# Substitutions in a minibinder against a Knr4/Smi1-like protein

A surface that mixes acidic side chains with aromatic and aliphatic ones poses a chemical problem: a binder must cover the nonpolar patches without stranding polar groups away from water. The target here, a bacterial Knr4/Smi1-like domain-containing protein, presents such a surface to a helical minibinder of 74 residues.

Target sequence: MEIIEIIKKIEQDSNCRLVKRITDFTSELALPKDLNYFFSKYDSLQMFLDKPYGIKIVSSNEFIPTSKRLYPEDDVIWEELEGDISNEWYLIAESEQINQYISIDMSKSHFGYCYDSFLETHATPGDSQIIAKSFTELLEHLYSSKGENWFWLAENFESYGDAYDGR

Starting binder: MKGYEKEMRKVYREVRKVKLEVLKRKQEGLPVDSPDNDPSNLPGYEDYEEYKKIMEELRKNDVGGLIKYLKELD

Folding the sequences together gives this model.
């Protein structure tokens, strides 16, 4: 499914709140095309916040390295992560009340891959499941789950493996 | 709760470092059978693994269960 098609479905769902961007979008980072489209058109997206597994897609101002969001005043952890592949992981979605975060990979080798960044397991080999291979695929899965579960934790979810596989 | 979380974060860092070193050694074709390559030998490992298992179950079941369970840990 294309990014425009999933966004159209989300716009029509009263359990989601999609807010159009009013200001110009610019970025010094090269973004995946679908994510660049999203940030260029929209300021915010909230999905199923009245459900147990409601989640928000970050705004462009919140699109920062995931470790900075999770450990905002802990420069020891940032130094420990400095050379790790997770330094290329940016925050794409969050449900702060239950410590669930999702990362998108900005590295050239896995550009646009999305990872489970649960606070307790972020950037840990074997616990960093690849949950989507693009922002569009991530939105498709999140929308299909309707806020009723984390889709990658369902028993029938076919994992793509771990972010650290083949590292 | 904050104090316990801080202690588990310290163990988390050490577990992660051991797992990353093991991954690096495997990629280099080096042995990984040393006690230093086994995170279960780290101080606090059993507490951290129990804590992680609890948190994994809580996120899997629902938000309401998470709130109740965390309150019972205090």
């Amino acid at each position: 499914m294309e990014i425009i098609e999933i966004i159209k479905k989300i716009e029509q769902d009263s359990n989601c709140r999609l807010v159009k961007r009013i200001t110009d979008f610019t970025s010094e980072l090269a973004l995946p095309k679908d994510l660049n489209y999203f940030f260029s058109k929209y300021d915010s997206l909230q999905m199923f916040l009245d459900k147990p597994y409601g989640i928000k897609i970050v705004s462009s101002n919140e699109f920062i390295p995931t470790s900075k969001r999770l450990y905002p005043e802990d420069d020891v952890i940032w130094e420990e992560l400095e050379g790790d592949i997770s330094n290329e992981w940016y925050l794409i979605a969050e449900s702060e009340q239950i410590n669930q975060y999702i990362s998108i990979d900005m590295s050239k080798s896995h550009f646009g891959y999305c990872y489970d960044s649960f606070l307790e397991t972020h950037a840990t080999p074997g616990d960093s499941q690849i949950i989507a291979k693009s922002f569009t695929e991530l939105l498709e899965h999140l929308y299909s789950s309707k806020g009723e579960n984390w889709f990658w934790l369902a028993e029938n979810f076919e994992s793509y493996g771990d972010a650290y596989d083949g590292r | 709760m904050k104090g316990y979380e801080k202690e588990m974060r310290k163990v988390y860092r050490e577990v992660r470092k051991v797992k990353l070193e093991v991954l690096k050694r495997k990629q280099e074709g080096l042995p990984v059978d040393s006690p230093d390559n086994d995170p279960s030998n780290l101080p606090g490992y059993e507490d951290y693994e129990e804590y992680k298992k609890i948190m994994e179950e809580l996120r899997k079941n629902d938000v309401g269960g998470l709130i109740k369970y965390l309150k019972e840990l205090d």

Every structure, and every gain, loss or tie, is a computed estimate rather than a measurement. Each design is compared with its parent, the best design so far. Target residues are labelled as such, and all others belong to the binder.

## Design 1: K19L

Q: K19, in helix 1, rests against target P125. How does leucine fare there?

A: The design scores far below the parent, which is kept. No reliable bound arrangement is predicted, so contacts cannot explain the drop. Lysine may suit the spot by offering both a hydrocarbon stem for the proline and a positive tip near target D127.

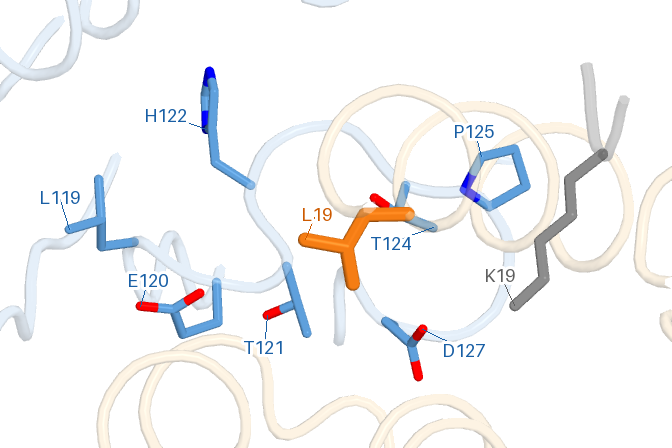
K19L is overlaid on the parent's pose near target P125 and D127, with the old side chain gray, the new one orange and target residues blue. Each close-up shows one of several predicted models, with close polar atoms joined by dashes; the discussion ignores those that don't recur across predictions.

## Design 2: E56K

Q: E56, in helix 2, lies against target F118. What does reversing its charge do?

A: It ranks lower, and E56 stays. K56 forms a salt bridge to target D127 but leaves the aromatic ring. R16 also switches its salt bridge from target E80 to target D84, and Y12 trades target T121 for target I77. The added ion pair apparently does not offset the lost packing and these shifts.

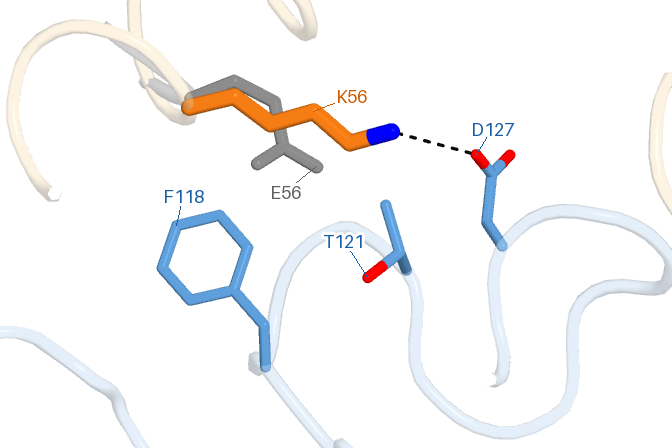
E56K is shown with target F118, T121 and D127.

## Design 3: R9F

Q: R9, in helix 1, only grazes target Y71. What happens with phenylalanine?

A: This design is superior by the score and becomes the parent. F9 packs against target Y71 and I77, while R13 takes over from R16 in pairing with target E80. The ring probably covers this nonpolar patch better than a flexible, charged side chain does.

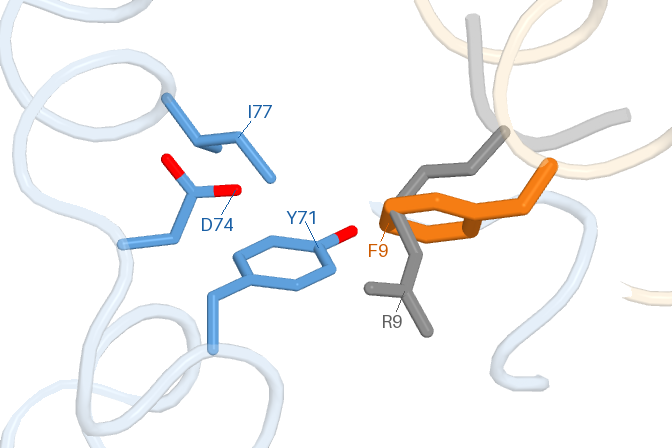
R9F is shown with target Y71, D74 and I77.

## Design 4: F9V+Y48V

Q: F9 covers target Y71 and I77, and Y48 in helix 2 hydrogen-bonds to the backbone of target E120. What if both become valine?

A: The pair scores below the parent and is dropped. V9 reaches only target Y71, V48 makes no lasting contact, and Y12 loses its hydrogen bonds to target Y71 and H122. Valine may be too short at either position, but the effects cannot be separated.

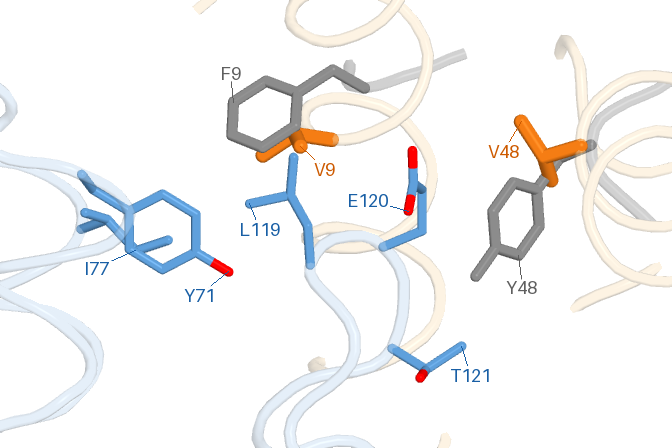
F9V+Y48V is shown with target Y71, I77 and E120.

## Design 5: M55L

Q: M55, in helix 2, sits against target F118 and E120. How does leucine compare?

A: Leucine ranks higher and joins F9 in the parent. It touches the same target residues, while Y12 gains a hydrogen bond to the backbone of target L119. The contacts at position 55 do not explain the gain, though a less flexible side chain may fill the space at a lower cost in freedom of motion.

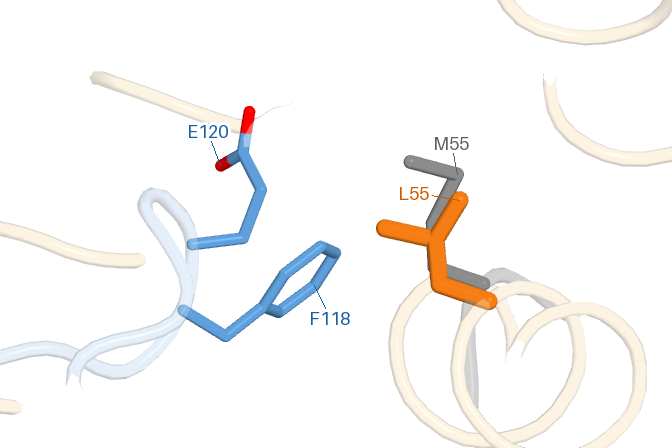
M55L is shown with target F118 and E120.

## Design 6: Y12N+R16F

Q: In helix 1, Y12 and R16 each hydrogen-bond to target Y71 and the backbone of target H122. Y12 also bonds to target L119, and R16 lies against target L81 and A123. What follows from asparagine at 12 and phenylalanine at 16?

A: The result is far inferior by the score, so the parent stands. N12 merely brushes target E120, F16 keeps only target A123, and L20 loses its packing. Asparagine is probably too short to rebuild the hydrogen-bond network, and phenylalanine has no polar group to offer it. Either or both could be responsible.

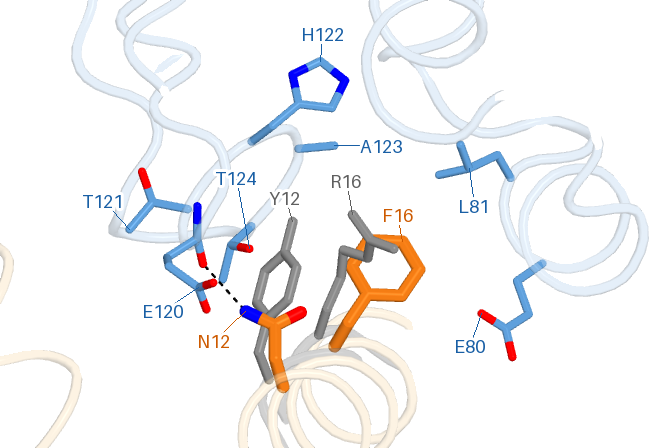
Y12N+R16F is shown with target L81, E120, H122 and A123.

## Design 7: K17A+R59E

Q: K17, in helix 1, touches target E80. R59, in helix 2, pairs with target D116, hydrogen-bonds to target Q100 and lies against target F118 and L153. How do alanine at 17 and glutamate at 59 fare?

A: They rank far lower and are discarded. The complex cannot be modelled with confidence. Repulsion between E59 and target D116 is a plausible cause, although K17A may contribute.

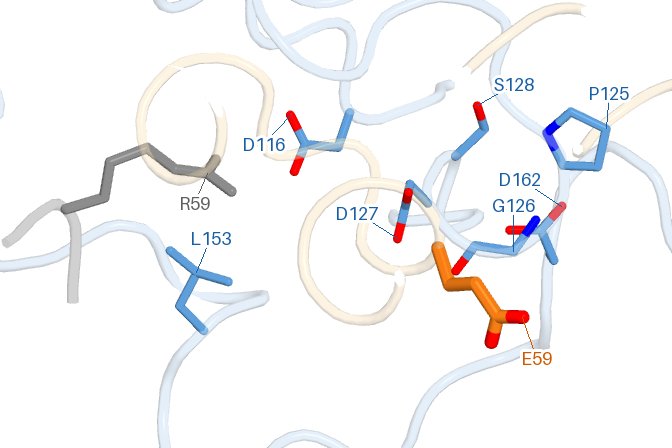
R59E is overlaid on the parent's pose near target D116, D127 and L153.

## Design 8: R59Y

Q: R59 combines its salt bridge to target D116 with hydrogen bonding and packing. What does tyrosine do in its place?

A: It scores far below the parent, and R59 remains. Y59 packs against target I98, Q100, W150 and L153 and hydrogen-bonds to target Q100 and W150, but the salt bridge is gone. R16 also loses contacts. This suggests that extensive neutral contact cannot replace a well-placed charge here.

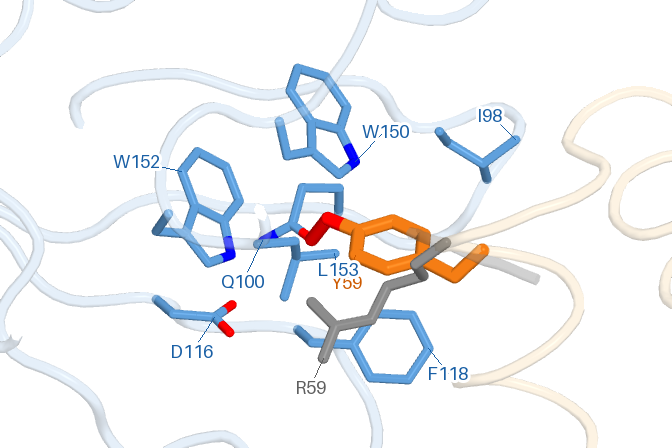
R59Y is shown with target I98, Q100, D116, W150 and L153.

## Design 9: R16W

Q: R16 hydrogen-bonds to target Y71 and H122 and leans on target L81 and A123. What is the effect of tryptophan?

A: The design ranks far lower and is set aside. W16 packs against target I77 and L81 but makes neither hydrogen bond, and Y12 loses its bond to target L119. As with F16, a bulky ring seems unable to reproduce arginine's polar contacts.

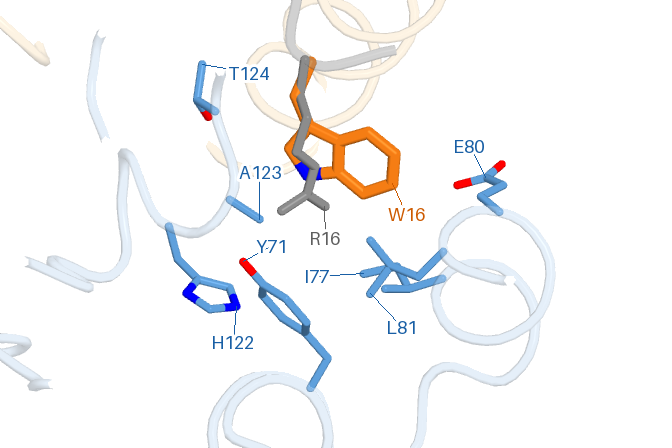
R16W is shown with target Y71, I77, L81 and H122.

## Design 10: F9S+R59V

Q: F9 lies on target Y71 and I77, while R59 reaches target Q100 and D116. What if they become serine and valine, respectively?

A: By the score this is far inferior, and neither is kept. S9 just skims target E120. V59 retains the backbone hydrogen bond to target Y53 and touches target F118, but loses arginine's other partners. Both losses probably matter, in unknown proportion.

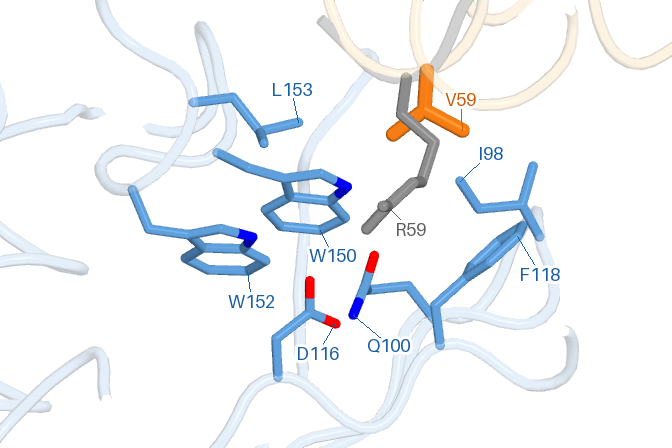
R59V is shown with target Q100, D116, F118 and L153.

## Design 11: F9K+R59L

Q: With F9 again on target Y71 and I77, and R59 paired with target D116, how do lysine at 9 and leucine at 59 compare?

A: They score far below the parent, which stays. K9 has only a glancing contact with target E120. L59 packs against target F118, W150 and L153 but cannot form the salt bridge. Although F9K clouds the comparison, every replacement tried at 59 is consistent with a need for arginine's charge and reach.

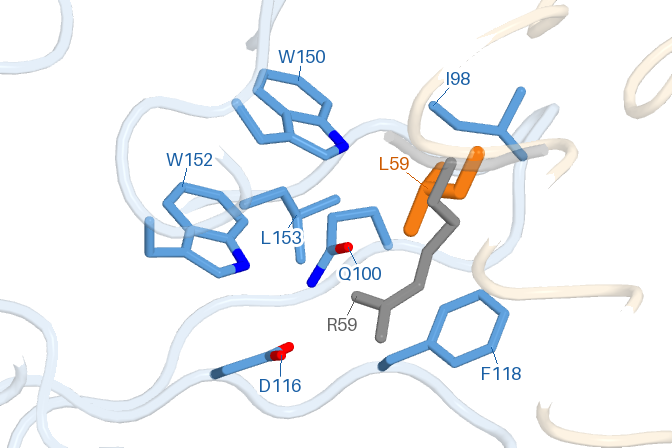
R59L is shown with target D116, F118, W150 and L153.

## Design 12: Q27K

Q: Q27, in helix 1, lightly touches target R167. What does lysine change?

A: The design ranks about level with the parent, and Q27 is retained. K27 is just as loosely associated with target R167, so this position is probably too peripheral for the like charges to matter.

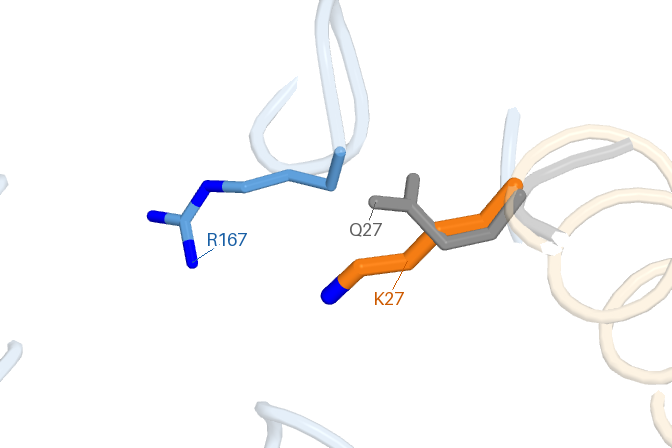
Q27K is shown with target R167.

## Design 13: V63A

Q: V63, in helix 3, nestles against target P52, Y53 and I98. What comes of trimming it to alanine?

A: The score is essentially unchanged, and the parent keeps V63. A63 loses target I98 but still touches the other two, and the backbones of residues 62 and 63 gain hydrogen bonds to target Y53. These may make up for the lost packing.

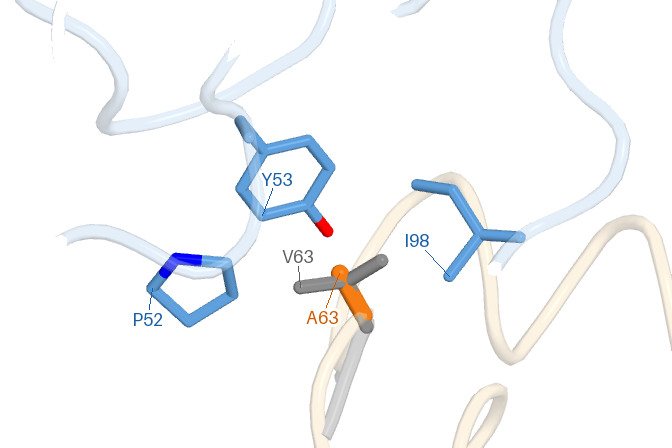
V63A is shown with target P52, Y53 and I98.

## Design 14: E5R+E56Y

Q: E5, in helix 1, sits near the like charge of target E120, and E56 now only brushes target L153. What happens with arginine at 5 and tyrosine at 56?

A: The design scores above the parent and replaces it. R5 forms a salt bridge to target E120 and a hydrogen bond to target N99, while Y56 settles against target L153. Turning repulsion into attraction and adding ring packing could each help, but neither substitution is tested alone.

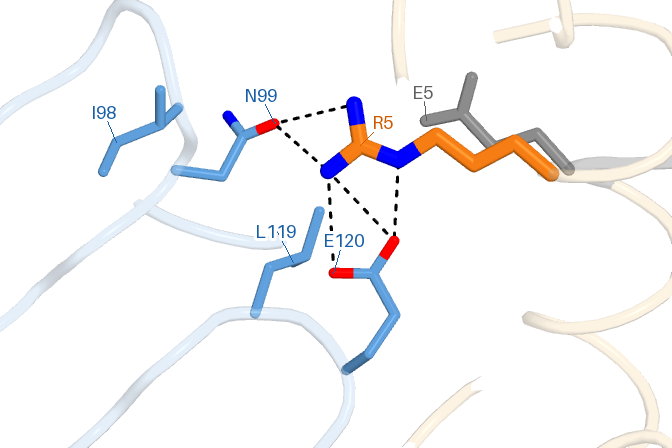
E5R is shown with target I98, N99, L119 and E120.

## Design 15: R13I

Q: R13, in helix 1, lies along target I77 and pairs with target E80. How does isoleucine fare?

A: It roughly ties with the parent, so R13 stays. I13 gives up the salt bridge and packs against target Y71 and I77, while F9 loses its contact with the latter. The gains and losses appear to cancel.

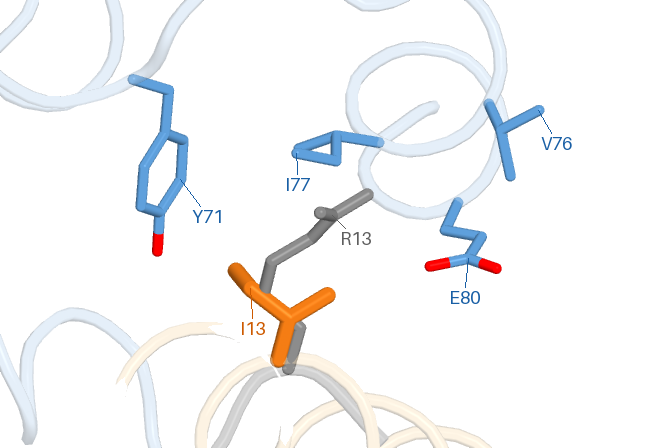
R13I is shown with target Y71, V76, I77 and E80.

## The overall best: E5R+R9F+M55L+E56Y

Design 14 is the best overall and ranks far higher than the start, with a confidently predicted interface.

Final binder: MKGYRKEMFKVYREVRKVKLEVLKRKQEGLPVDSPDNDPSNLPGYEDYEEYKKILYELRKNDVGGLIKYLKELD

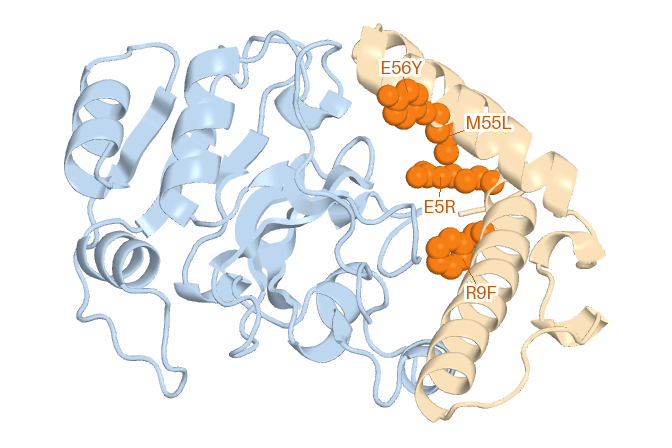
The whole final complex shows the target in pale blue, the binder in pale orange and the side chains that differ from the start as orange spheres.

## What this target wants from a binder

On helix 1, the predictions favor an aromatic ring at 9 over target Y71 and I77, Y12 and R16 hydrogen-bonding to target Y71 and the nearby backbone, and lysine at 19 beside target P125. On helix 2, they favor arginine at 59 paired with target D116, and leucine over methionine at 55 against target F118. R5 and Y56 are favored as a pair, while the case for Y48 rests on a double substitution. Positions 13, 27 and 63 each tolerate the one alternative tried.

The predictions argue against leucine at 19, lysine at 56 and aromatic rings at 16. Small or charged residues at 9 also look unfavorable, though mostly in combined substitutions. Above all, they disfavor trading the long, positive side chains at 16, 19 and 59 for neutral ones, even where the replacement finds new packing.